The target was the anti-anti-sigma regulatory factor (antagonist of anti-sigma factor).

Target sequence: MTKIAYPRVLVETIHGVTIANFADTEILNEEVIGEIDEQLQELIGGLGQADLLLNFREVRLMSSTMLAVLLKFARRVSAAQGRLKLCCIAPDLAQVFKITRFDRIFEIYDEESKALDSF

Starting nanobody, numbered sequentially along the chain: EVQLVESGGGLVQPGGSLRLSCAASGFNIYNYIMSWVRQAPGKGLEWVSYIFILVGYINYADSVKGRFTISRDNSKNTLYLQMNSLRAEDTASYYCARLNVPLGRFDVWGQGTLVTVSS

Predicted structure:
């Protein structure tokens, strides 16, 4: 059982899909990123095999350390034989995924409803 | 004070090999997405390879896959590009670059090192 001091990953379930909404606008600080990583790992640890959607609606900026967290999470979801999709990535942030070729690793949707329908 | 310095370019015959080096100072390459980018005379920039050491992620452009190998020496804070089976179309200035993830663009470039593949 893990004590949660501040929820940075707001979780909801819609039609059997677990949606993780990032609460922070700028995911740059190492402490913030560490808490997000911990909360994502607890989430998948508790769920196991799951259909997961990460919603970036509130996010405007993130660091390379946060991209590392996303890859780590994706690998763990895959190892648990789940499915991971991303949505609502702002245009400036989407350019980062394109440059890094992370758009070839992640299945990304413009809107949450479209992502949900794709499961 | 943040710098990237490339070296190792030169004239080489088709089928030959060269190893480029990129020495970084003012930051730790371990924490960043690093890339090799090239520009042939009179042409635009072409992405060649990138590496994200923190997560062990490496990718290559199709045009160089199987012939070029990106690597690093973390103790020397240095990135390498081993180029084998060189062709005339590989003639270009080769740049090492650091991706600024929050900005979605490369923010530190070296001066470039010229590779000429000619008989």
């Amino acid at each position: 059982m893990t004590k949660i001091a501040y929820p940075r990953v707001l979780v909801e379930t819609i039609h059997g899909v677990t949606i993780a909404n990032f609460a922070d606008t700028e995911i740059l600080n190492e402490e913030v990123i560490g808490e997000i990583d911990e909360q994502l790992q607890e989430l998948i640890g508790g769920l196991g095999q799951a259909d997961l959607l990460l919603n970036f609606r509130e996010v405007r900026l993130m660091s390379s350390t946060m991209l590392a967290v996303l890859l780590k999470f994706a690998r763990r979801v895959s190892a648990a034989q789940g499915r991971l999709k991303l949505c609502c990535i702002a245009p400036d942030l989407a350019q980062v995924f394109k440059i890094t070729r992370f758009d070839r690793i992640f299945e990304i949707y413009d809107e949450e409803s479209k992502a949900l329908d794709s499961f | 004070e943040v710098q990237l310095v490339e070296s190792g370019g030169g004239l080489v015959q088709p089928g030959g090999s060269l190893r480029l080096s990129c020495a970084a100072s003012g930051f730790n390459i371990y924490n960043y997405i690093m890339s090799w980018v090239r520009q042939a005379p009179g042409k635009g920039l072409e992405w060649v390879s990138y590496i994200f050491i923190l997560v062990g992620y490496i990718n290559y452009a199709d045009s160089v896959k199987g012939r070029f190998t990106i690597s690093r020496d973390n103790s020397k804070n240095t990135l390498y590009l081993q180029m084998n089976s060189l062709r005339a179309e590989d003639t270009a200035s080769y740049y090492c670059a650091r991706l600024n993830v929050p900005l979605g663009r490369f923010d530190v470039w070296g001066q470039g090192t010229l590779v000429t593949v000619s008989s």

All structures and binding effects described here were computed predictions, not measurements.

## Candidate 1: F52A, L99W

F52A with L99W ranked worse than the starting design. The binder's F52 in CDR2 had rested against target S64 and A68, and its L99 in CDR3 against target I99. The candidate could not be placed reliably, so a cavity from alanine and crowding from tryptophan remained only possibilities.

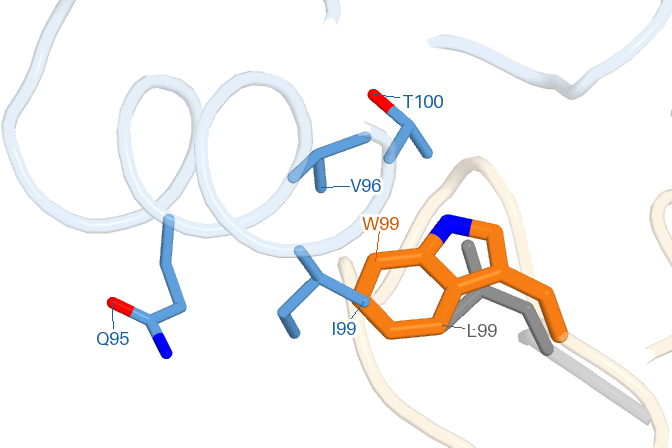
L99W laid onto the earlier pose near target Q95, V96, I99 and T100, with the old side chain gray, the new one orange and target residues blue. Dashes in these pictures mark polar contacts in a single prediction; the description keeps to bonds found in a majority of the models.

## Candidate 2: I33L, F52Y

Combining I33L and F52Y was predicted to diminish binding. In CDR1, I33 had only grazed target L67 and T100. Leucine moved the side chain's branch point, while tyrosine added a hydroxyl to the ring beside target A68. No dependable pose emerged to show which mattered.

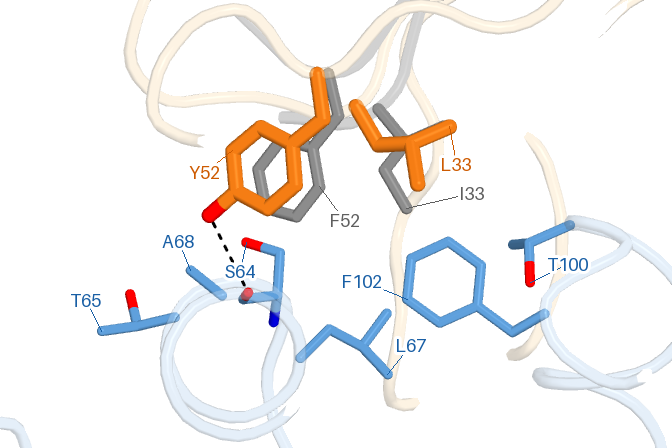
F52Y and I33L beside target S64, L67, A68, T100 and F102.

## Candidate 3: N31F, R105P

The N31F and R105P candidate ranked worse, and its placement was uncertain. The binder's N31 had formed a backbone hydrogen bond with target S64, whereas its R105 had just brushed target I99. Proline restricts the backbone and may have reshaped CDR3, though the bulky phenylalanine could also have contributed.

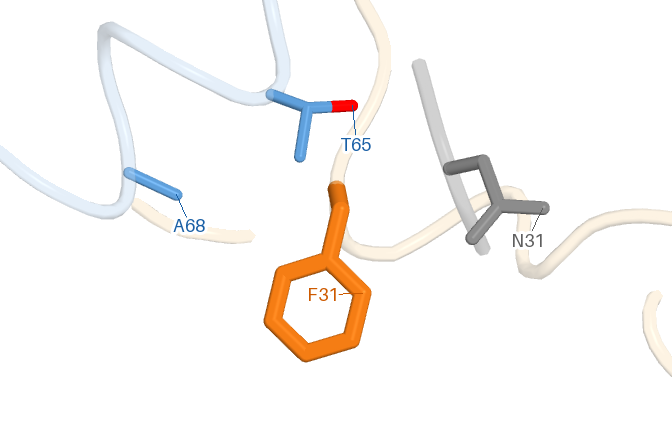
N31F near target T65 and A68.

## Candidate 4: Y50E, Y57P

Predicted binding fell with Y50E and Y57P. Both CDR2 tyrosines had met the target: Y50 lay against T100 and R101 and hydrogen-bonded to the T100 backbone, while Y57 covered F102 and I105. Removing both rings probably cost nonpolar contact, but the model gave no trustworthy arrangement.

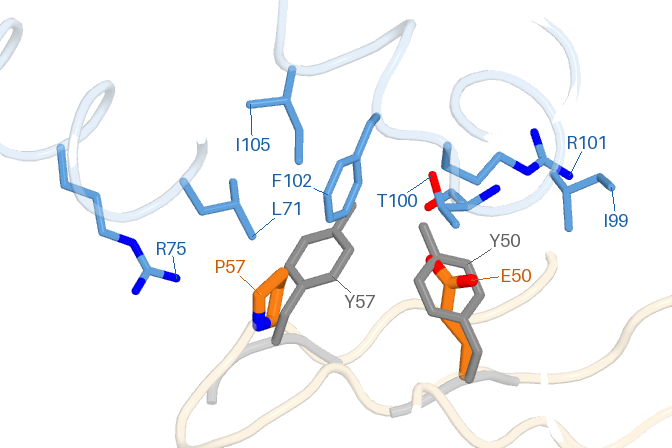
Y57P and Y50E laid onto the earlier pose near target T100, R101, F102 and I105.

## Candidate 5: Y57W, P102D

Y57W together with P102D ranked worse and left the pose unresolved. Tryptophan enlarged the ring facing target F102 and I105. Aspartate replaced the CDR3 proline that had touched target L28 and S63, and its charge may have suited that partly nonpolar spot poorly.

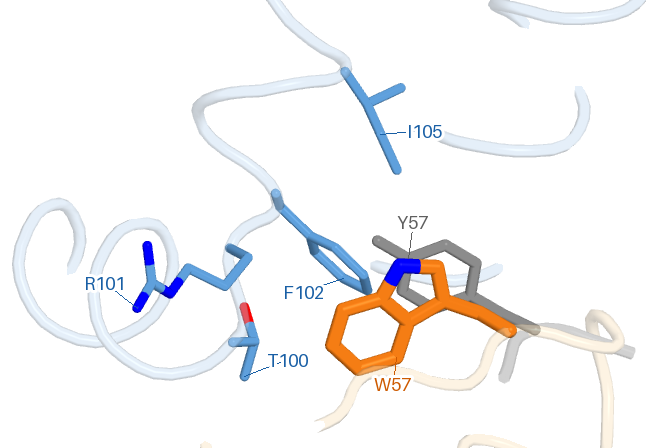
Y57W near target T100, R101, F102 and I105.

## Candidate 6: V101N, P102F

Swapping in V101N and P102F was predicted to weaken binding. The binder's V101 had nestled among target S63, S64, L67 and V96. A polar amide there, or a large ring in place of the neighbouring proline, could have upset the fit, but no reliable complex was obtained.

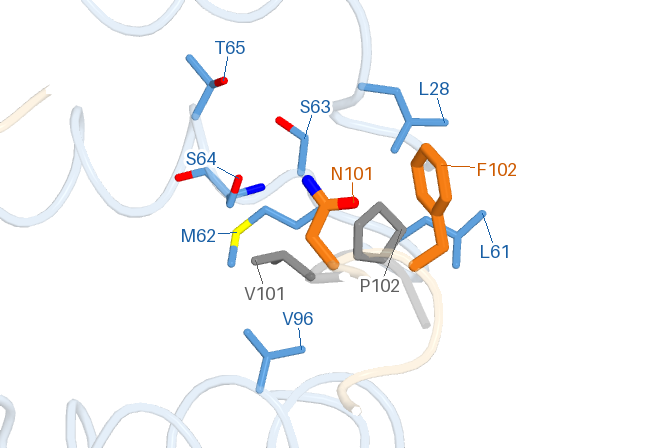
V101N and P102F near target L28, M62, S63, S64 and V96.

## Candidate 7: I58T, F106Y

I58T with F106Y ranked far better and became the running best. Binder position 58 made no persistent target contact with either residue, and Y106 leaned on target I99 as phenylalanine had. Binder Y50 lost its contact with target R101, and Y57 with target F102. Both swaps added a hydroxyl, but the contacts did not explain the gain.

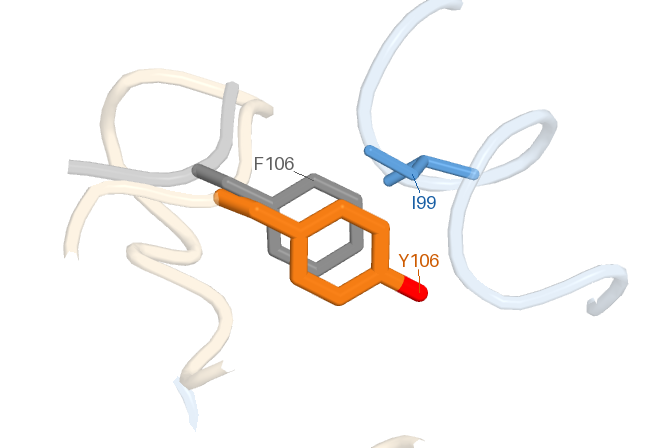
F106Y beside target I99.

## Candidate 8: V101I, Y106L

Against the new running best, V101I with Y106L ranked far worse and yielded no credible pose. Isoleucine added a carbon where valine had fitted against target S63, S64 and L67, and leucine removed the ring next to target I99. Preserving hydrophobic character was evidently not enough.

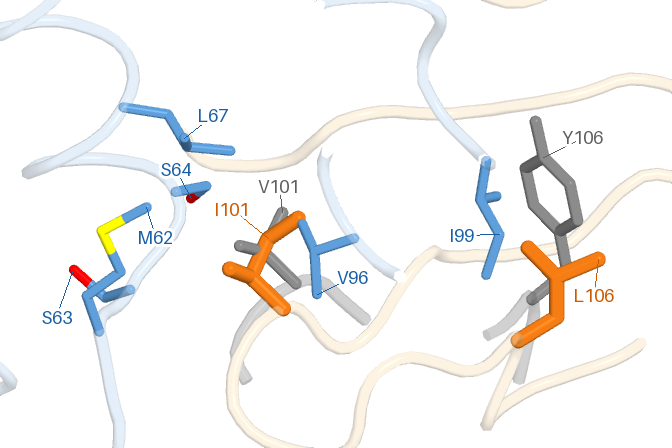
V101I and Y106L near target S63, S64, L67, V96 and I99.

## Candidate 9: P102A, G104K

The pair P102A and G104K was predicted to diminish binding. In CDR3, K104 reached target Q95 and V96 and formed a salt bridge with D92, while binder V55 gained contacts with target L71 and R75. However, A102 only skimmed target L28, L61 and M62, and binder Y106 left target I99. The loosened nonpolar contacts may have outweighed the additions.

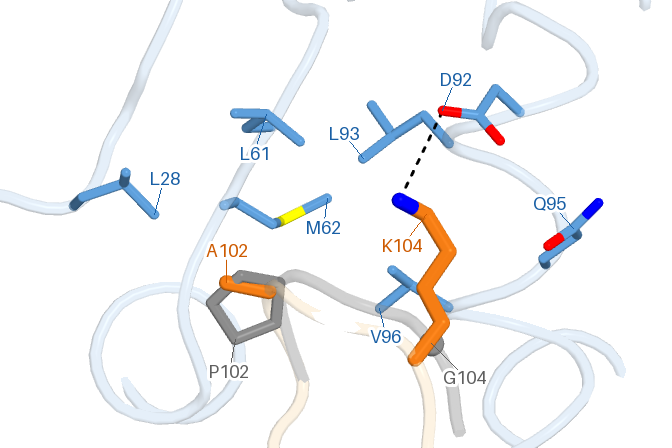
G104K and P102A near target L28, L61, M62, D92, Q95 and V96.

## Candidate 10: F52M, G104A

F52M and G104A were predicted to boost binding, and both were carried forward. Methionine kept the contacts with target A68 and L71 and reached F102, giving up S64 and L67 in this model. Alanine settled against target Q95 and V96, which glycine had scarcely met. A flexible nonpolar chain and an added methyl group plausibly improved the fit, although neither was tested alone.

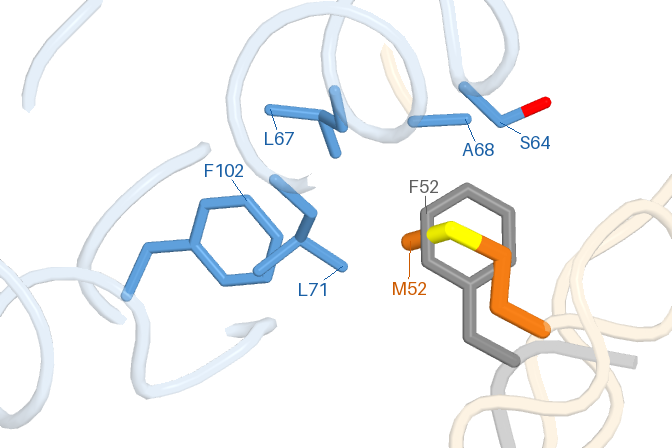
F52M among target S64, L67, A68, L71 and F102.

## Candidate 11: N31F, Y106K

With N31F and Y106K, the design ranked far worse and could not be positioned with confidence. Phenylalanine again replaced the residue bonded to target S64, and lysine put a charge where the ring had faced target I99. Either swap could have been responsible.

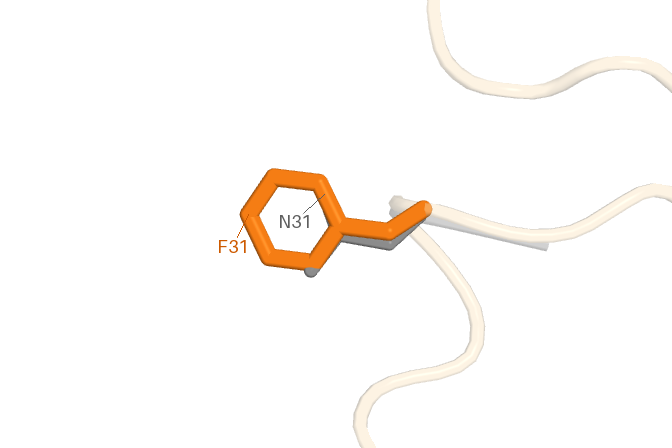
N31F, with no target residue close enough to be drawn.

## Candidate 12: Y50H, G56D

Y50H plus G56D ranked better and became the running best. The smaller histidine ring preserved both the contact with target T100 and the hydrogen bond to its backbone. D56 in CDR2 approached target R75, a complementary charge, but touched it only lightly. Binder I33 shifted from target S64 to T100, and binder L54 and V55 gained contacts with target A68 and L71, respectively, suggesting that CDR2 sat more snugly.

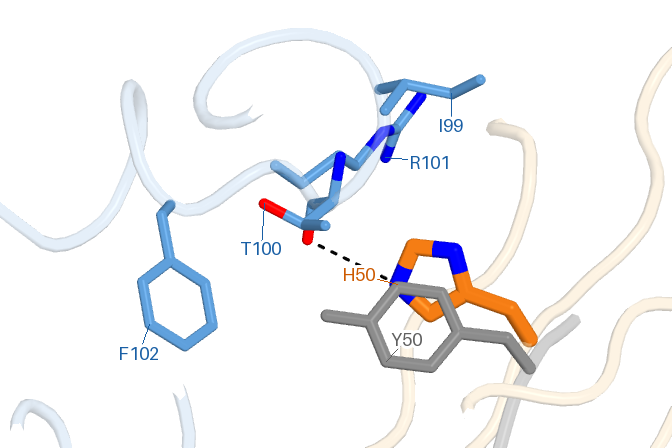
Y50H near target I99, T100, R101 and F102.

## Candidate 13: N31P, V55I

Introducing N31P and V55I lowered predicted binding. P31 retained the backbone hydrogen bond to target S64. I55 still lay against target A68 and L71 but lost valine's backbone bond to R75, and binder Y57 lost its bonds to the target's T100 and R101 backbone. The larger isoleucine may have nudged CDR2 out of place.

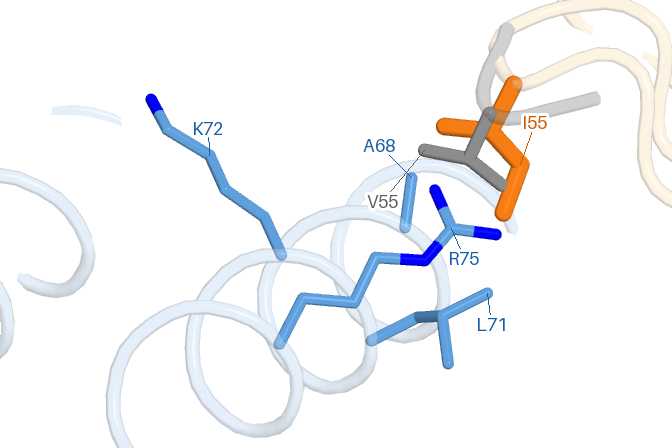
V55I beside target A68, L71, K72 and R75.

## Candidate 14: N31L, P102A

N31L with P102A ranked far worse. L31 lost the hydrogen bond to target S64, and A102 no longer held against target L28 and S63. Binder I33 and I53 picked up contacts around target S64, but hydrogen bonds from binder V55 to target R75 and from Y57 to target T100 disappeared. The spread of changes suggested a shift of the whole interface.

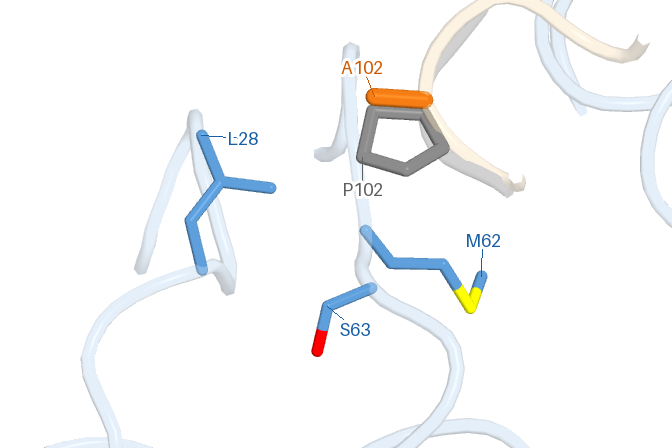
P102A near target L28, M62 and S63.

## Candidate 15: I33V, A104P

A large drop in predicted binding followed I33V and A104P. The shorter V33 lost touch with target T100, while the proline kept target Q95 and V96 and added I99. Elsewhere, despite some new contacts, binder N31, M52 and V55 lost their links to target S64, A68 and L71, respectively. A stiffer CDR3 or reduced support from position 33 could have altered the seating.

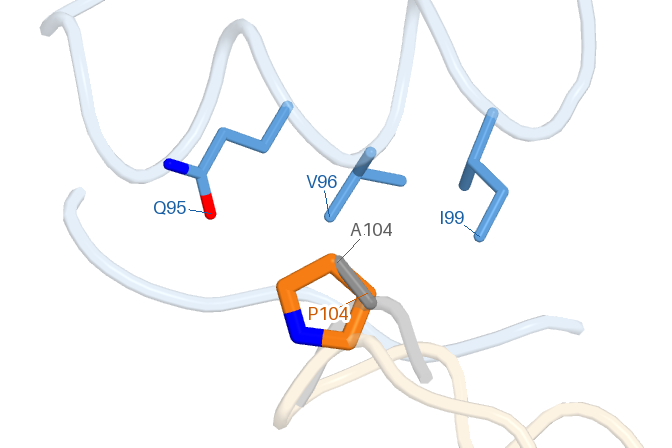
A104P beside target Q95, V96 and I99.

## Candidate 16: V101F, A104M

V101F combined with A104M ranked far worse. Phenylalanine extended valine's contacts to target M62, V96 and T100, while methionine met the same residues as alanine. Meanwhile, binder N31, I33 and P102 lost their links to target S64, T100 and L28, respectively. The added bulk probably displaced neighbouring residues.

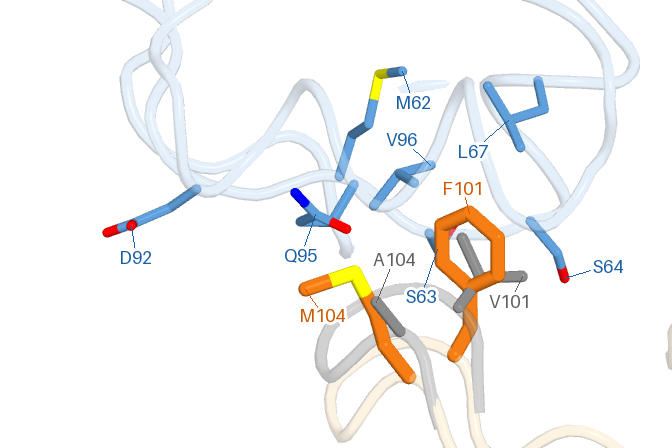
V101F and A104M near target M62, S63, S64, L67, Q95 and V96.

## Candidate 17: N31I, L54M

N31I and L54M left predicted binding about the same and were not kept. I31 maintained the hydrogen bond to target S64, consistent with a bond made through the binder's main chain. M54 stayed on target A68 and also reached T65, without evident benefit.

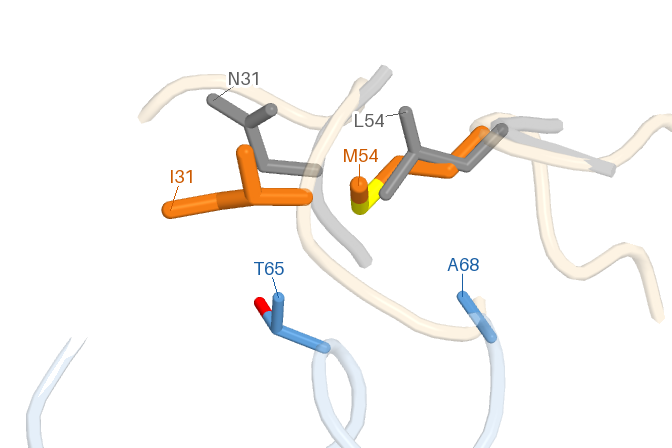
L54M and N31I near target T65 and A68.

## Candidate 18: D56Y, V101L

The D56Y and V101L candidate ranked far worse. Tyrosine remained at the fringe of target R75 but lacked aspartate's complementary charge. Leucine added a contact with target V96, while the adjacent binder P102 came away from target S63. Lost charge attraction or crowding in CDR3 could have accounted for the decline.

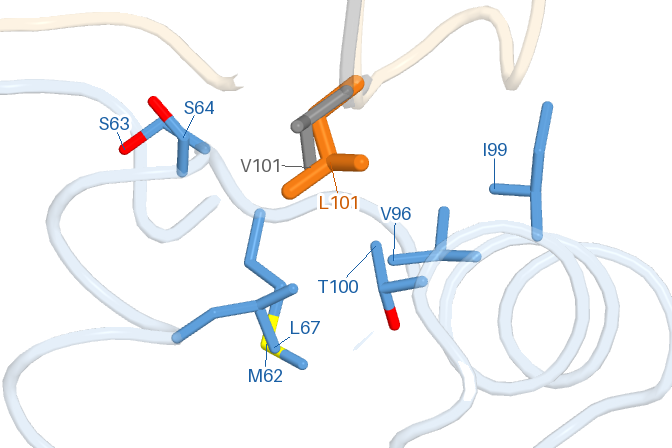
V101L among target S63, S64, L67 and V96.

## The best design and the target's preferences

Candidate 12 was the best overall, carrying Y50H, F52M, G56D, I58T, G104A and F106Y. It ranked far better than the starting design, and its interface was predicted with confidence.

Final sequence: EVQLVESGGGLVQPGGSLRLSCAASGFNIYNYIMSWVRQAPGKGLEWVSHIMILVDYTNYADSVKGRFTISRDNSKNTLYLQMNSLRAEDTASYYCARLNVPLARYDVWGQGTLVTVSS

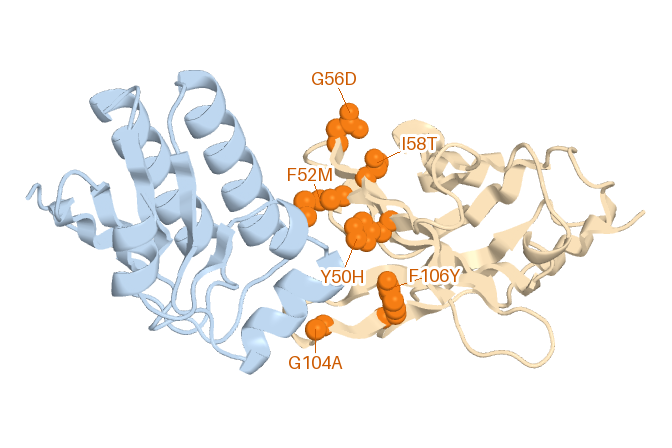
The final complex, with the target pale blue, the binder pale orange and the side chains that differ from the start as orange spheres.

The predictions favored close, largely nonpolar coverage of the target's helical residues L67, A68, L71, F102 and I105. Binder M52, L54, V55 and an aromatic Y57 supplied it, with I33 against target T100. Hydrogen bonds involving the backbone framed this patch: binder H50 to target T100, Y57 to T100 and R101, V55 to R75, and position 31, which accepted isoleucine, to S64.

In CDR3, the predictions favored compact side chains: V101 against target S63, S64 and L67, P102 against target L28 and S63, and A104 against target Q95 and V96, with L99 covering target I99. Binder D56, T58 and Y106 arrived in improved candidates but had no firm contact in the final model, so their roles remained uncertain.

Every candidate that replaced binder V101 or P102, put a residue larger than alanine at 104, or removed the ring at 57 or 106 ranked worse. Because all swaps came in pairs, these patterns were suggestive only. Overall, the predictions argued against extra bulk or new contacts that came at the expense of the existing fit and hydrogen bonds.